The target was an EthD domain-containing protein from Sordariales.

Target sequence: MASPHSSSNPTGSNPKPSATPLLKFSVQFNRKEGITEEAFTTYMNTVQMPRAAPVIKKHGIVKYSLFLCPSPMRAAFGDELVNQLDKPTWKMTEFDAMTSYWVRSPDDLRALLADPEWEEKVTGPEAEWIDMETVVVLTGFETTYVEGGELV

Starting minibinder: KSSTFVKGMKKALRMLIRSLKESAKIIGSDELEERAEKLLEKLPKVTSREEISEVLREYPKFQEEVKRKLMQ

The predicted pose of the binder on its target:
Amino acid sequence: MASPHSSSNPTGSNPKPSATPLLKFSVQFNRKEGITEEAFTTYMNTVQMPRAAPVIKKHGIVKYSLFLCPSPMRAAFGDELVNQLDKPTWKMTEFDAMTSYWVRSPDDLRALLADPEWEEKVTGPEAEWIDMETVVVLTGFETTYVEGGELV
Amino acid sequence: KSSTFVKGMKKALRMLIRSLKESAKIIGSDELEERAEKLLEKLPKVTSREEISEVLREYPKFQEEVKRKLMQ
């Protein structure tokens, strides 16, 4: 059980996104062979993300998200790129999902990875669902210029 | 007449909404499960870009509500 804590977001004005630069760390991967996309999607939404998010919050990580990439959607957009948008050299990626972490420091990620709870709840169990040979890591800085339809 | 785009988006949405139905069962919400079933009944009848756009506008709202309840 993660302890809930009070939310105290002000309301009544347009919030401005933080200007503080954040390191973004993303991990993209495919499901293990033999697992259907539907079963994988259900596992991510109902098991992994609910177990992972409290541990992420415990470590003060600023933002954590799941990006799901259904293969029929990739196929549909791939066709659109060639046949409607005239972008035949643009490529669709071939991964099933990506998780992203926004941190103030790489030390926060190190602390997360060193936490036995992270292994217990996430990296241990996920070995049955994720093909670890397909993992690709992206890292860099993300700056937001439009948020909620507004310049920021 | 269903375009390749509409056909692919229907397949993706069917899979995603079936996953939300499973989430609704885990939450124990008859309301959310019924909402998923209504969308799943509607989806095979979708043939146009306009119709798929209606579902595409609904899906993120539904997903967000399911996520909120799972995280409670």

All structures and binding changes described here were predicted by computation, and none was measured.

## Step 1

R18Y/R49H left the modelled interface about as good as before, and the starting design remained the template. Binder R18, in helix 1, had formed a salt bridge with target E38, and R49, in helix 3, another with target E80. Y18 still lay against E38, while H49 had no lasting contact. Neither bridge appeared essential, although new contacts, such as binder L16 with target L68, may have compensated.

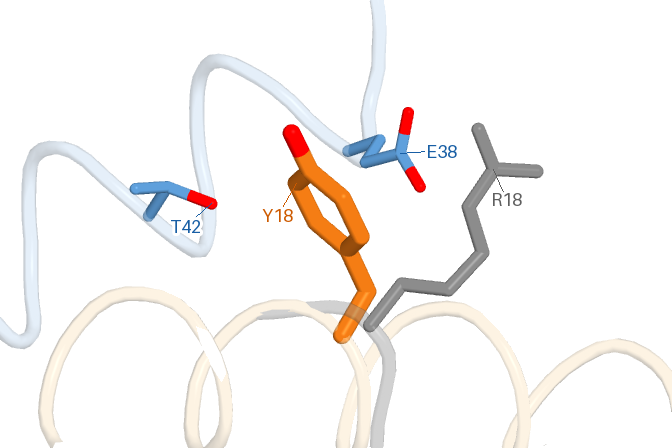
R18Y near target E38 and T42, with the old side chain gray, the new one orange and target residues blue. Here and below, any dashes link polar atoms that lie close in one sampled model; the discussion ignores those that don't recur across predictions.

## Step 2

The predicted effect of G8A/L70I/M71E was negative, so the template stayed. Binder A8 reached target A76, which glycine had only grazed, and I70 touched target P50 as well as T46. However, E71 lost the methionine's contact with P50. A carboxylate is a poor partner for a proline ring, which may have outweighed the gains.

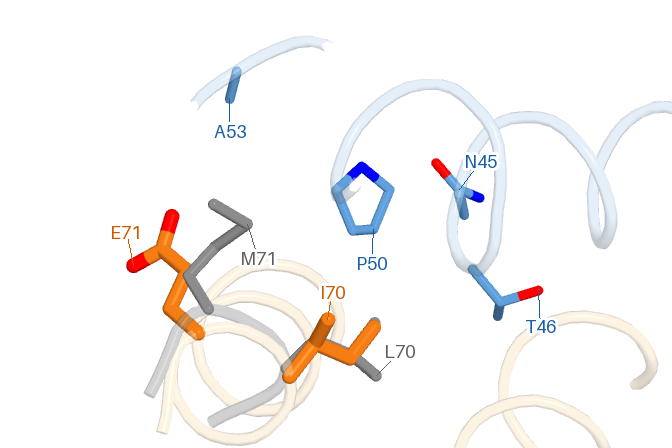
L70I/M71E with target N45, T46, P50 and A53.

## Step 3

With S19N/E22S/I26A, the modelled interface deteriorated sharply, and the mutations were dropped. Binder N19 preserved serine's contact with target T41 and hydrogen bond to T42, adding a bond to N45. Further along helix 1, the shorter S22 and A26 no longer reached target T42 and T46. Losing that coverage probably cost more than the extra bond supplied.

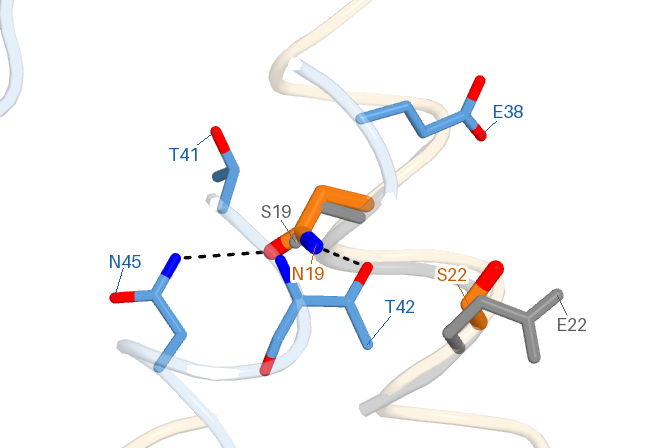
S19N/E22S with target E38, T41, T42 and N45.

## Step 4

F5L/Q63D had a negative predicted effect and was not kept. The ring of binder F5 had spanned target A76, F77 and E80, whereas leucine reached only A76 and F77. In helix 3, D63 lost a marginal contact with target N45. The smaller hydrophobic surface at position 5 was a plausible cause, despite a new hydrogen bond from binder K67 to N45.

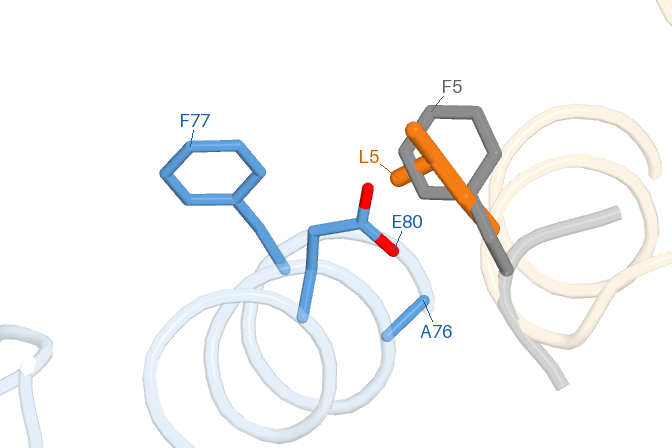
F5L with target A76, F77 and E80.

## Step 5

I26V/R49P/M71E made the modelled interface deteriorate severely, leaving the template unchanged. Binder V26 fell short of target T46, P49 could not bridge to target E80, and E71 again lost target P50. Proline may also have disturbed helix 3. Because every mutation removed a contact, the blame could not be apportioned.

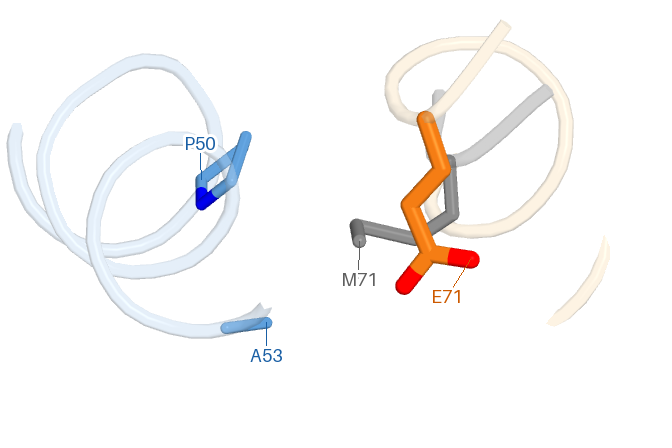
M71E with target P50 and A53.

## Step 6

For A12V/S19I/R49N, the predicted effect was strongly negative, and the variant was discarded. It could not be placed reliably on the target, so its contacts were unknown. Binder A12 had sat against target P70 and M73, and S19 had hydrogen-bonded to target T42. Branched replacements may have crowded these sites, and isoleucine had no hydroxyl to offer.

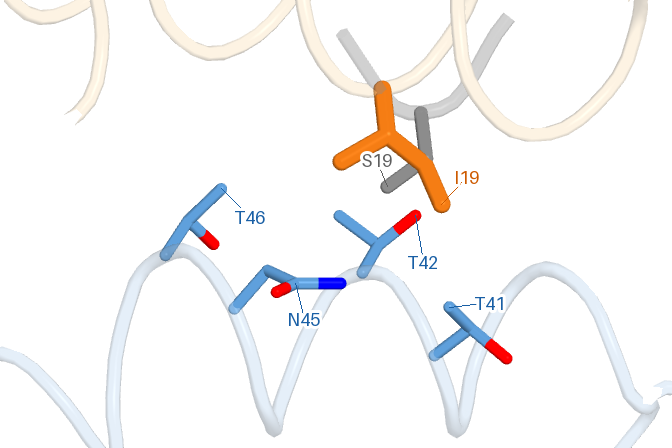
S19I with target T41, T42, N45 and T46.

## Step 7

The modelled interface deteriorated with A12M/R18F, which was set aside. Binder M12 retained target P70 and M73, while F18 touched target E38 without a salt bridge. Elsewhere, binder F5 lost target F77 and L16 lost P70. Since an aromatic residue at 18 had been tolerated in step 1, the bulkier M12 was the likelier culprit, perhaps shifting helix 1.

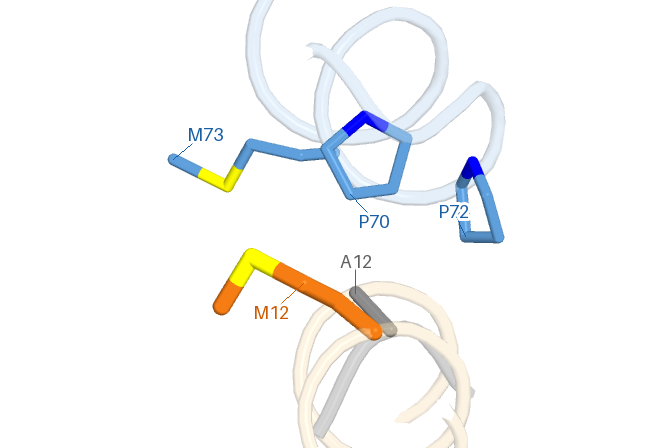
A12M with target P70, P72 and M73.

## Step 8

T4H/A12V/M15N had a large negative predicted effect and was not carried forward. Again, no dependable binding arrangement emerged. Binder T4 had touched target D79, and M15 had stretched across target E37, E38 and P70, a reach that the short, polar asparagine was unlikely to match. A12V was shared with step 6, casting suspicion on valine without isolating it.

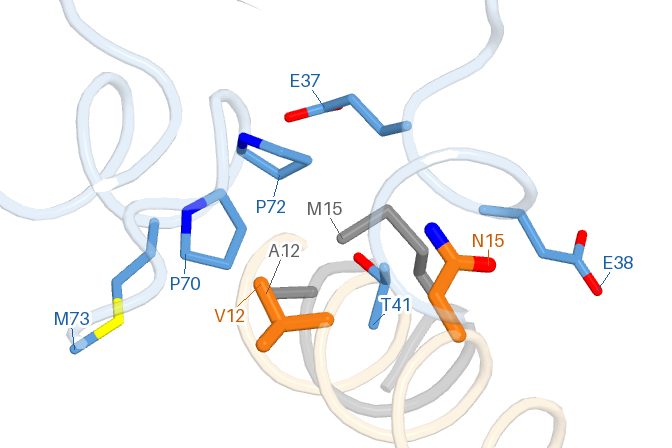
A12V/M15N with target E37, E38, T41, P70, P72 and M73.

## Step 9

With M15I/L16F/M71L, the modelled interface improved, and this variant became the template. Binder I15 kept target E37 and E38 and exchanged P70 for T41 and P72. F16 held the target's loop residue P70 and extended to L68 in a strand, while L71 preserved the contact with target P50. Broader hydrophobic coverage probably outweighed the lost hydrogen bond from binder S19 to target T42, though no single mutation could be credited.

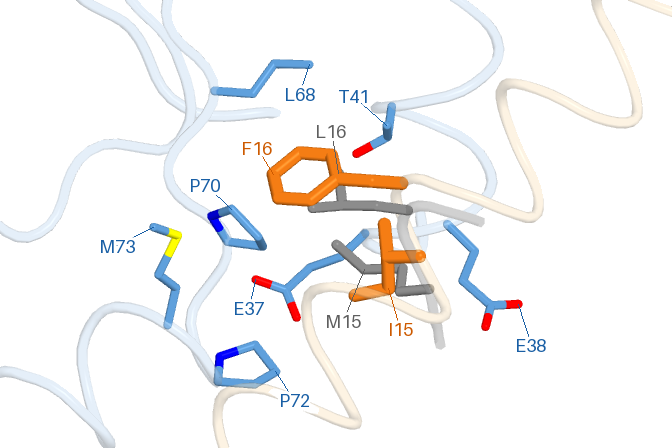
M15I/L16F with target E37, E38, T41, L68, P70, P72 and M73.

## Step 10

The predicted effect of G8N/R18H was positive, and both mutations joined the template. Binder N8 rested on target A75 and A76, apparently filling space that glycine had left open. H18 stayed against target E38, replacing the salt bridge with a hydrogen bond, and binder A12 gained target P72. Either mutation could have supplied the benefit.

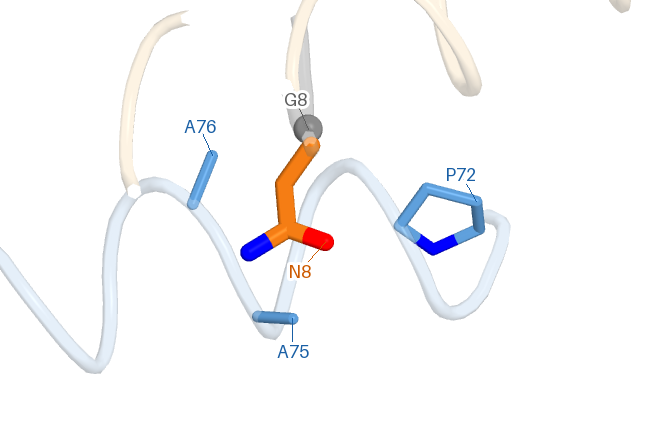
G8N with target P72, A75 and A76.

## Step 11

I26M/L70F had a negative predicted effect, so the step 10 template stood. Binder M26 touched target T46 as isoleucine had. F70 lay against target T46 and P50, where the template's leucine had only brushed N45 and T46. These contacts did not explain the outcome.

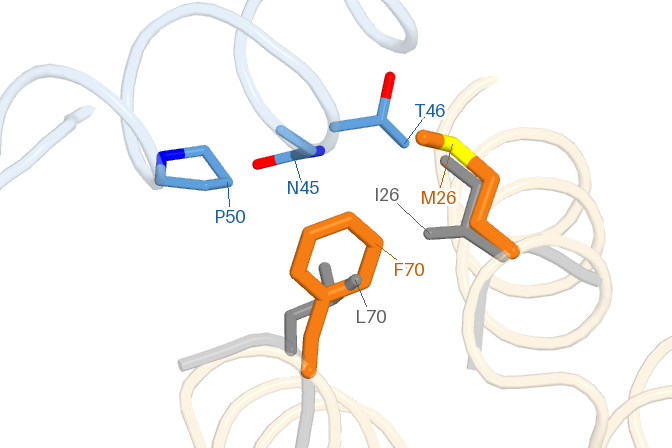
I26M/L70F with target N45, T46 and P50.

## Step 12

The modelled interface deteriorated greatly under S19G/E22W, and neither mutation was retained. In this template, binder S19 hydrogen-bonded to target N45; glycine lost that bond and only skimmed target T42 and T46. W22 touched T42 as glutamate had, so its bulk added no new partner. Glycine may also have loosened helix 1.

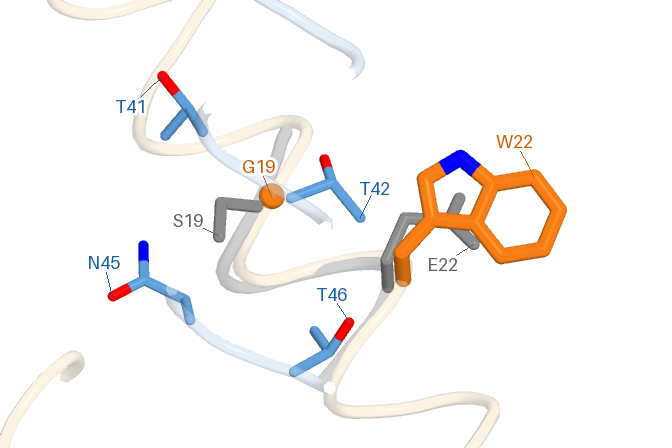
S19G/E22W with target T41, T42, N45 and T46.

## Step 13

F5I/F16W/R49N gave a strongly negative predicted effect and was abandoned. Binder I5 had only glancing contacts where phenylalanine had covered target A76, F77 and E80. W16 kept target P70 but traded L68 for M73, and N49 lost the bridge to E80. Binder T4 and M9 also lost contacts, suggesting that the start of helix 1 had come partly unseated.

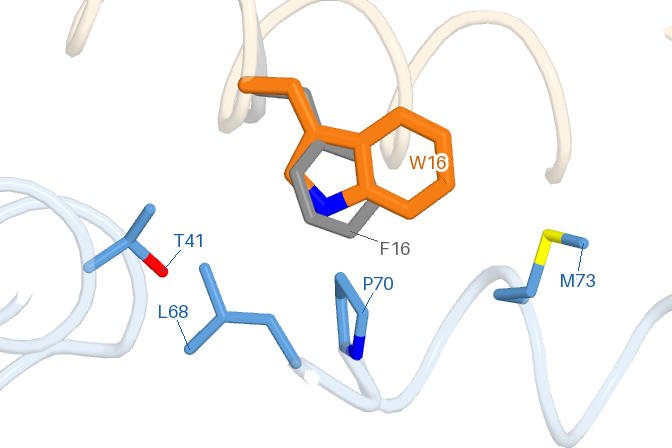
F16W with target T41, L68, P70 and M73.

## Step 14

With K11T/S19A/R49D, the modelled interface deteriorated, and the template was unchanged. Binder T11 still touched target P72. A19 met target T41 but could not replace serine's hydrogen bond to N45. D49 lost the salt bridge and had the same charge as its former partner, target E80. Either polar loss could have contributed.

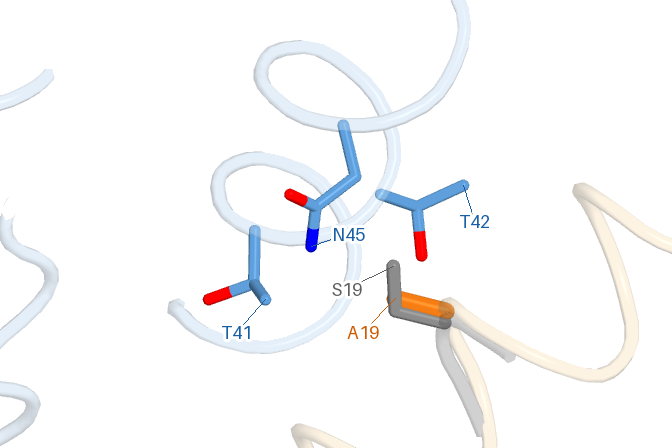
S19A with target T41, T42 and N45.

## Step 15

The predicted effect of T4I/E34S/P60Q was neutral, and the mutations were not adopted. Binder I4 touched target D79 just as threonine had, so added hydrophobicity seemed to offer little beside this acidic residue. Binder positions 34, in helix 2, and 60, in helix 3, had no persistent target contact before or after.

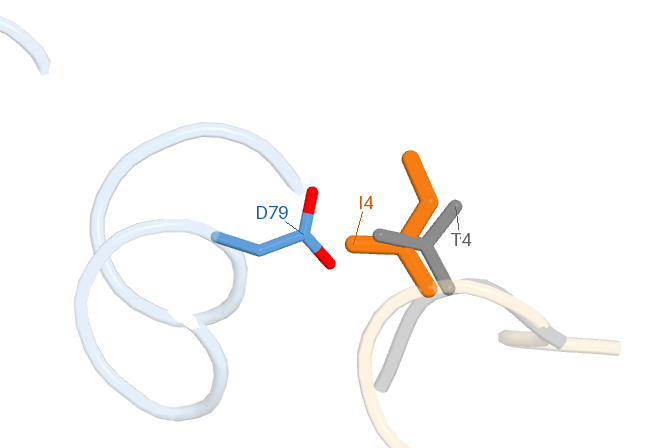
T4I with target D79.

## Step 16

F5H/A12L/F16Y had a negative predicted effect and was passed over. Binder H5 only grazed target A76 and E80, losing F77. L12 kept target M73 but moved from P72 to P70, and Y16 exchanged packing against target L68 for a hydrogen bond to its backbone. Binder M9 lost M73 and A76, so weakened hydrophobic packing was a likely explanation.

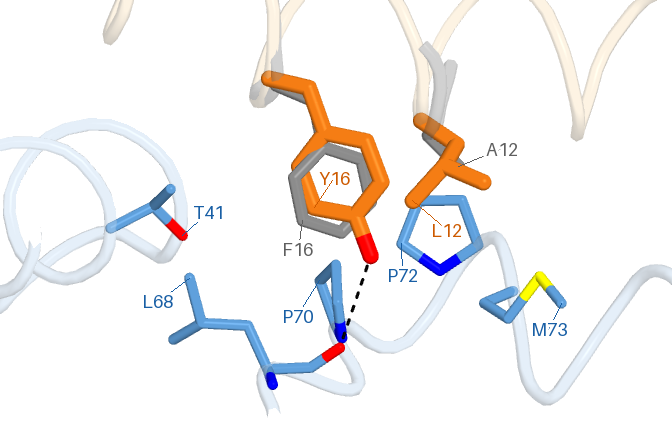
A12L/F16Y with target T41, L68, P70, P72 and M73.

## Step 17

K11E/L20A/S23G improved the modelled interface and became the new template. Binder E11 touched target P72 as lysine had, position 20 remained out of contact, and G23 grazed target T46 as serine had. Elsewhere, binder F16 gained target T41 and L70 gained T46. The smaller side chains may have let the helices settle closer, but the mutated residues' own contacts did not explain the gain.

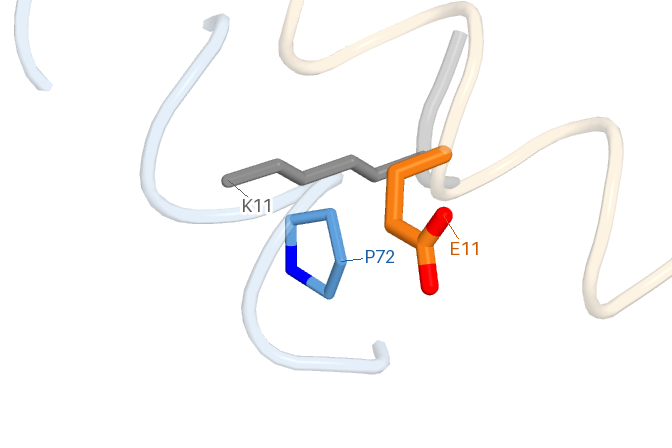
K11E with target P72.

## Step 18

The modelled interface deteriorated with N8G/R14F/S19G, so the step 17 template was retained. Binder G8 gave up asparagine's firm contact with target A75 and A76. F14 lost the salt bridge that R14 formed with target E38 in this template, and G19 lost both target T41 and the hydrogen bond to N45. All three plausibly contributed.

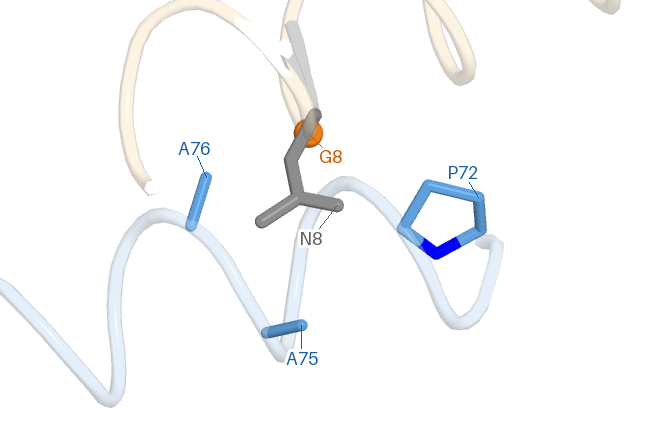
N8G with target P72, A75 and A76.

## Step 19

For I15A/F16Y/E22Q, the predicted effect was markedly negative, and the template stayed. Binder I15 had covered target E37, T41 and P72, whereas alanine only brushed T41. Y16 kept target L68 and P70 and hydrogen-bonded to the L68 backbone, but lost T41. Q22 still touched target T42. The gap at position 15 seemed the likeliest cause, although tyrosine may have contributed.

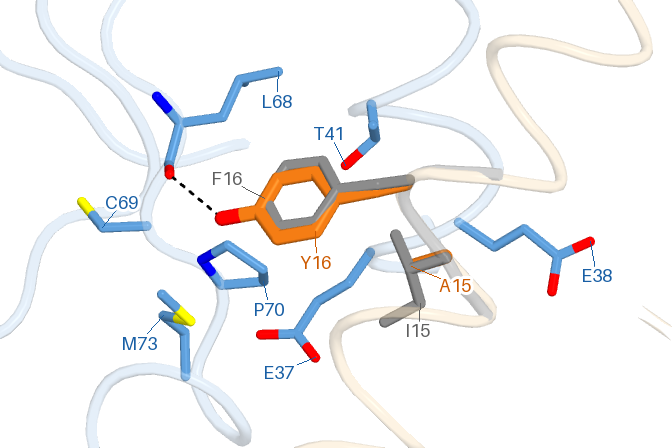
I15A/F16Y with target E37, E38, T41, L68, C69, P70 and M73.

## The resulting design

The best design was the step 17 template, carrying G8N/K11E/M15I/L16F/R18H/L20A/S23G/M71L. Its modelled interface was confidently placed and greatly improved over the start.

Final sequence: KSSTFVKNMKEALRIFIHSAKEGAKIIGSDELEERAEKLLEKLPKVTSREEISEVLREYPKFQEEVKRKLLQ

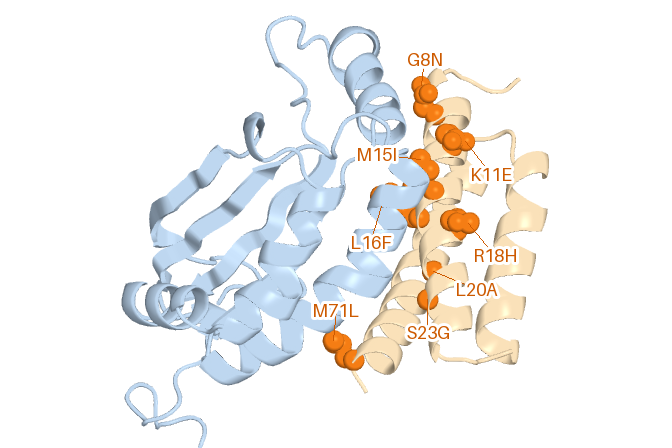
The final complex, with the target pale blue, the binder pale orange and side chains that differ from the start as orange spheres.

## What the predictions favored

Binder helix 1 carried most of the interface, though mutations always came in groups, so individual preferences remained inferences. The predictions favored hydrophobic side chains of the right size: F5 and M9 over target A76 and F77, a small A12 against target P72 and M73, I15 between target E37, T41 and P72, and F16 over target T41, L68 and P70. Further along, binder I26 and helix 3's L70 covered target T46, with L70 also reaching P50.

Among polar residues, the predictions favored binder N8 against target A75 and A76, R14 and H18 as partners for target E38, and S19 bonded to target N45. The bridge from binder R49 to target E80 persisted but had seemed dispensable in step 1.

The predictions argued against replacing binder F5 or S19, enlarging A12, shortening I15 or I26, putting tyrosine or tryptophan at 16, and placing glutamate at 71. Extra hydrogen bonds did not rescue variants that lost hydrophobic coverage.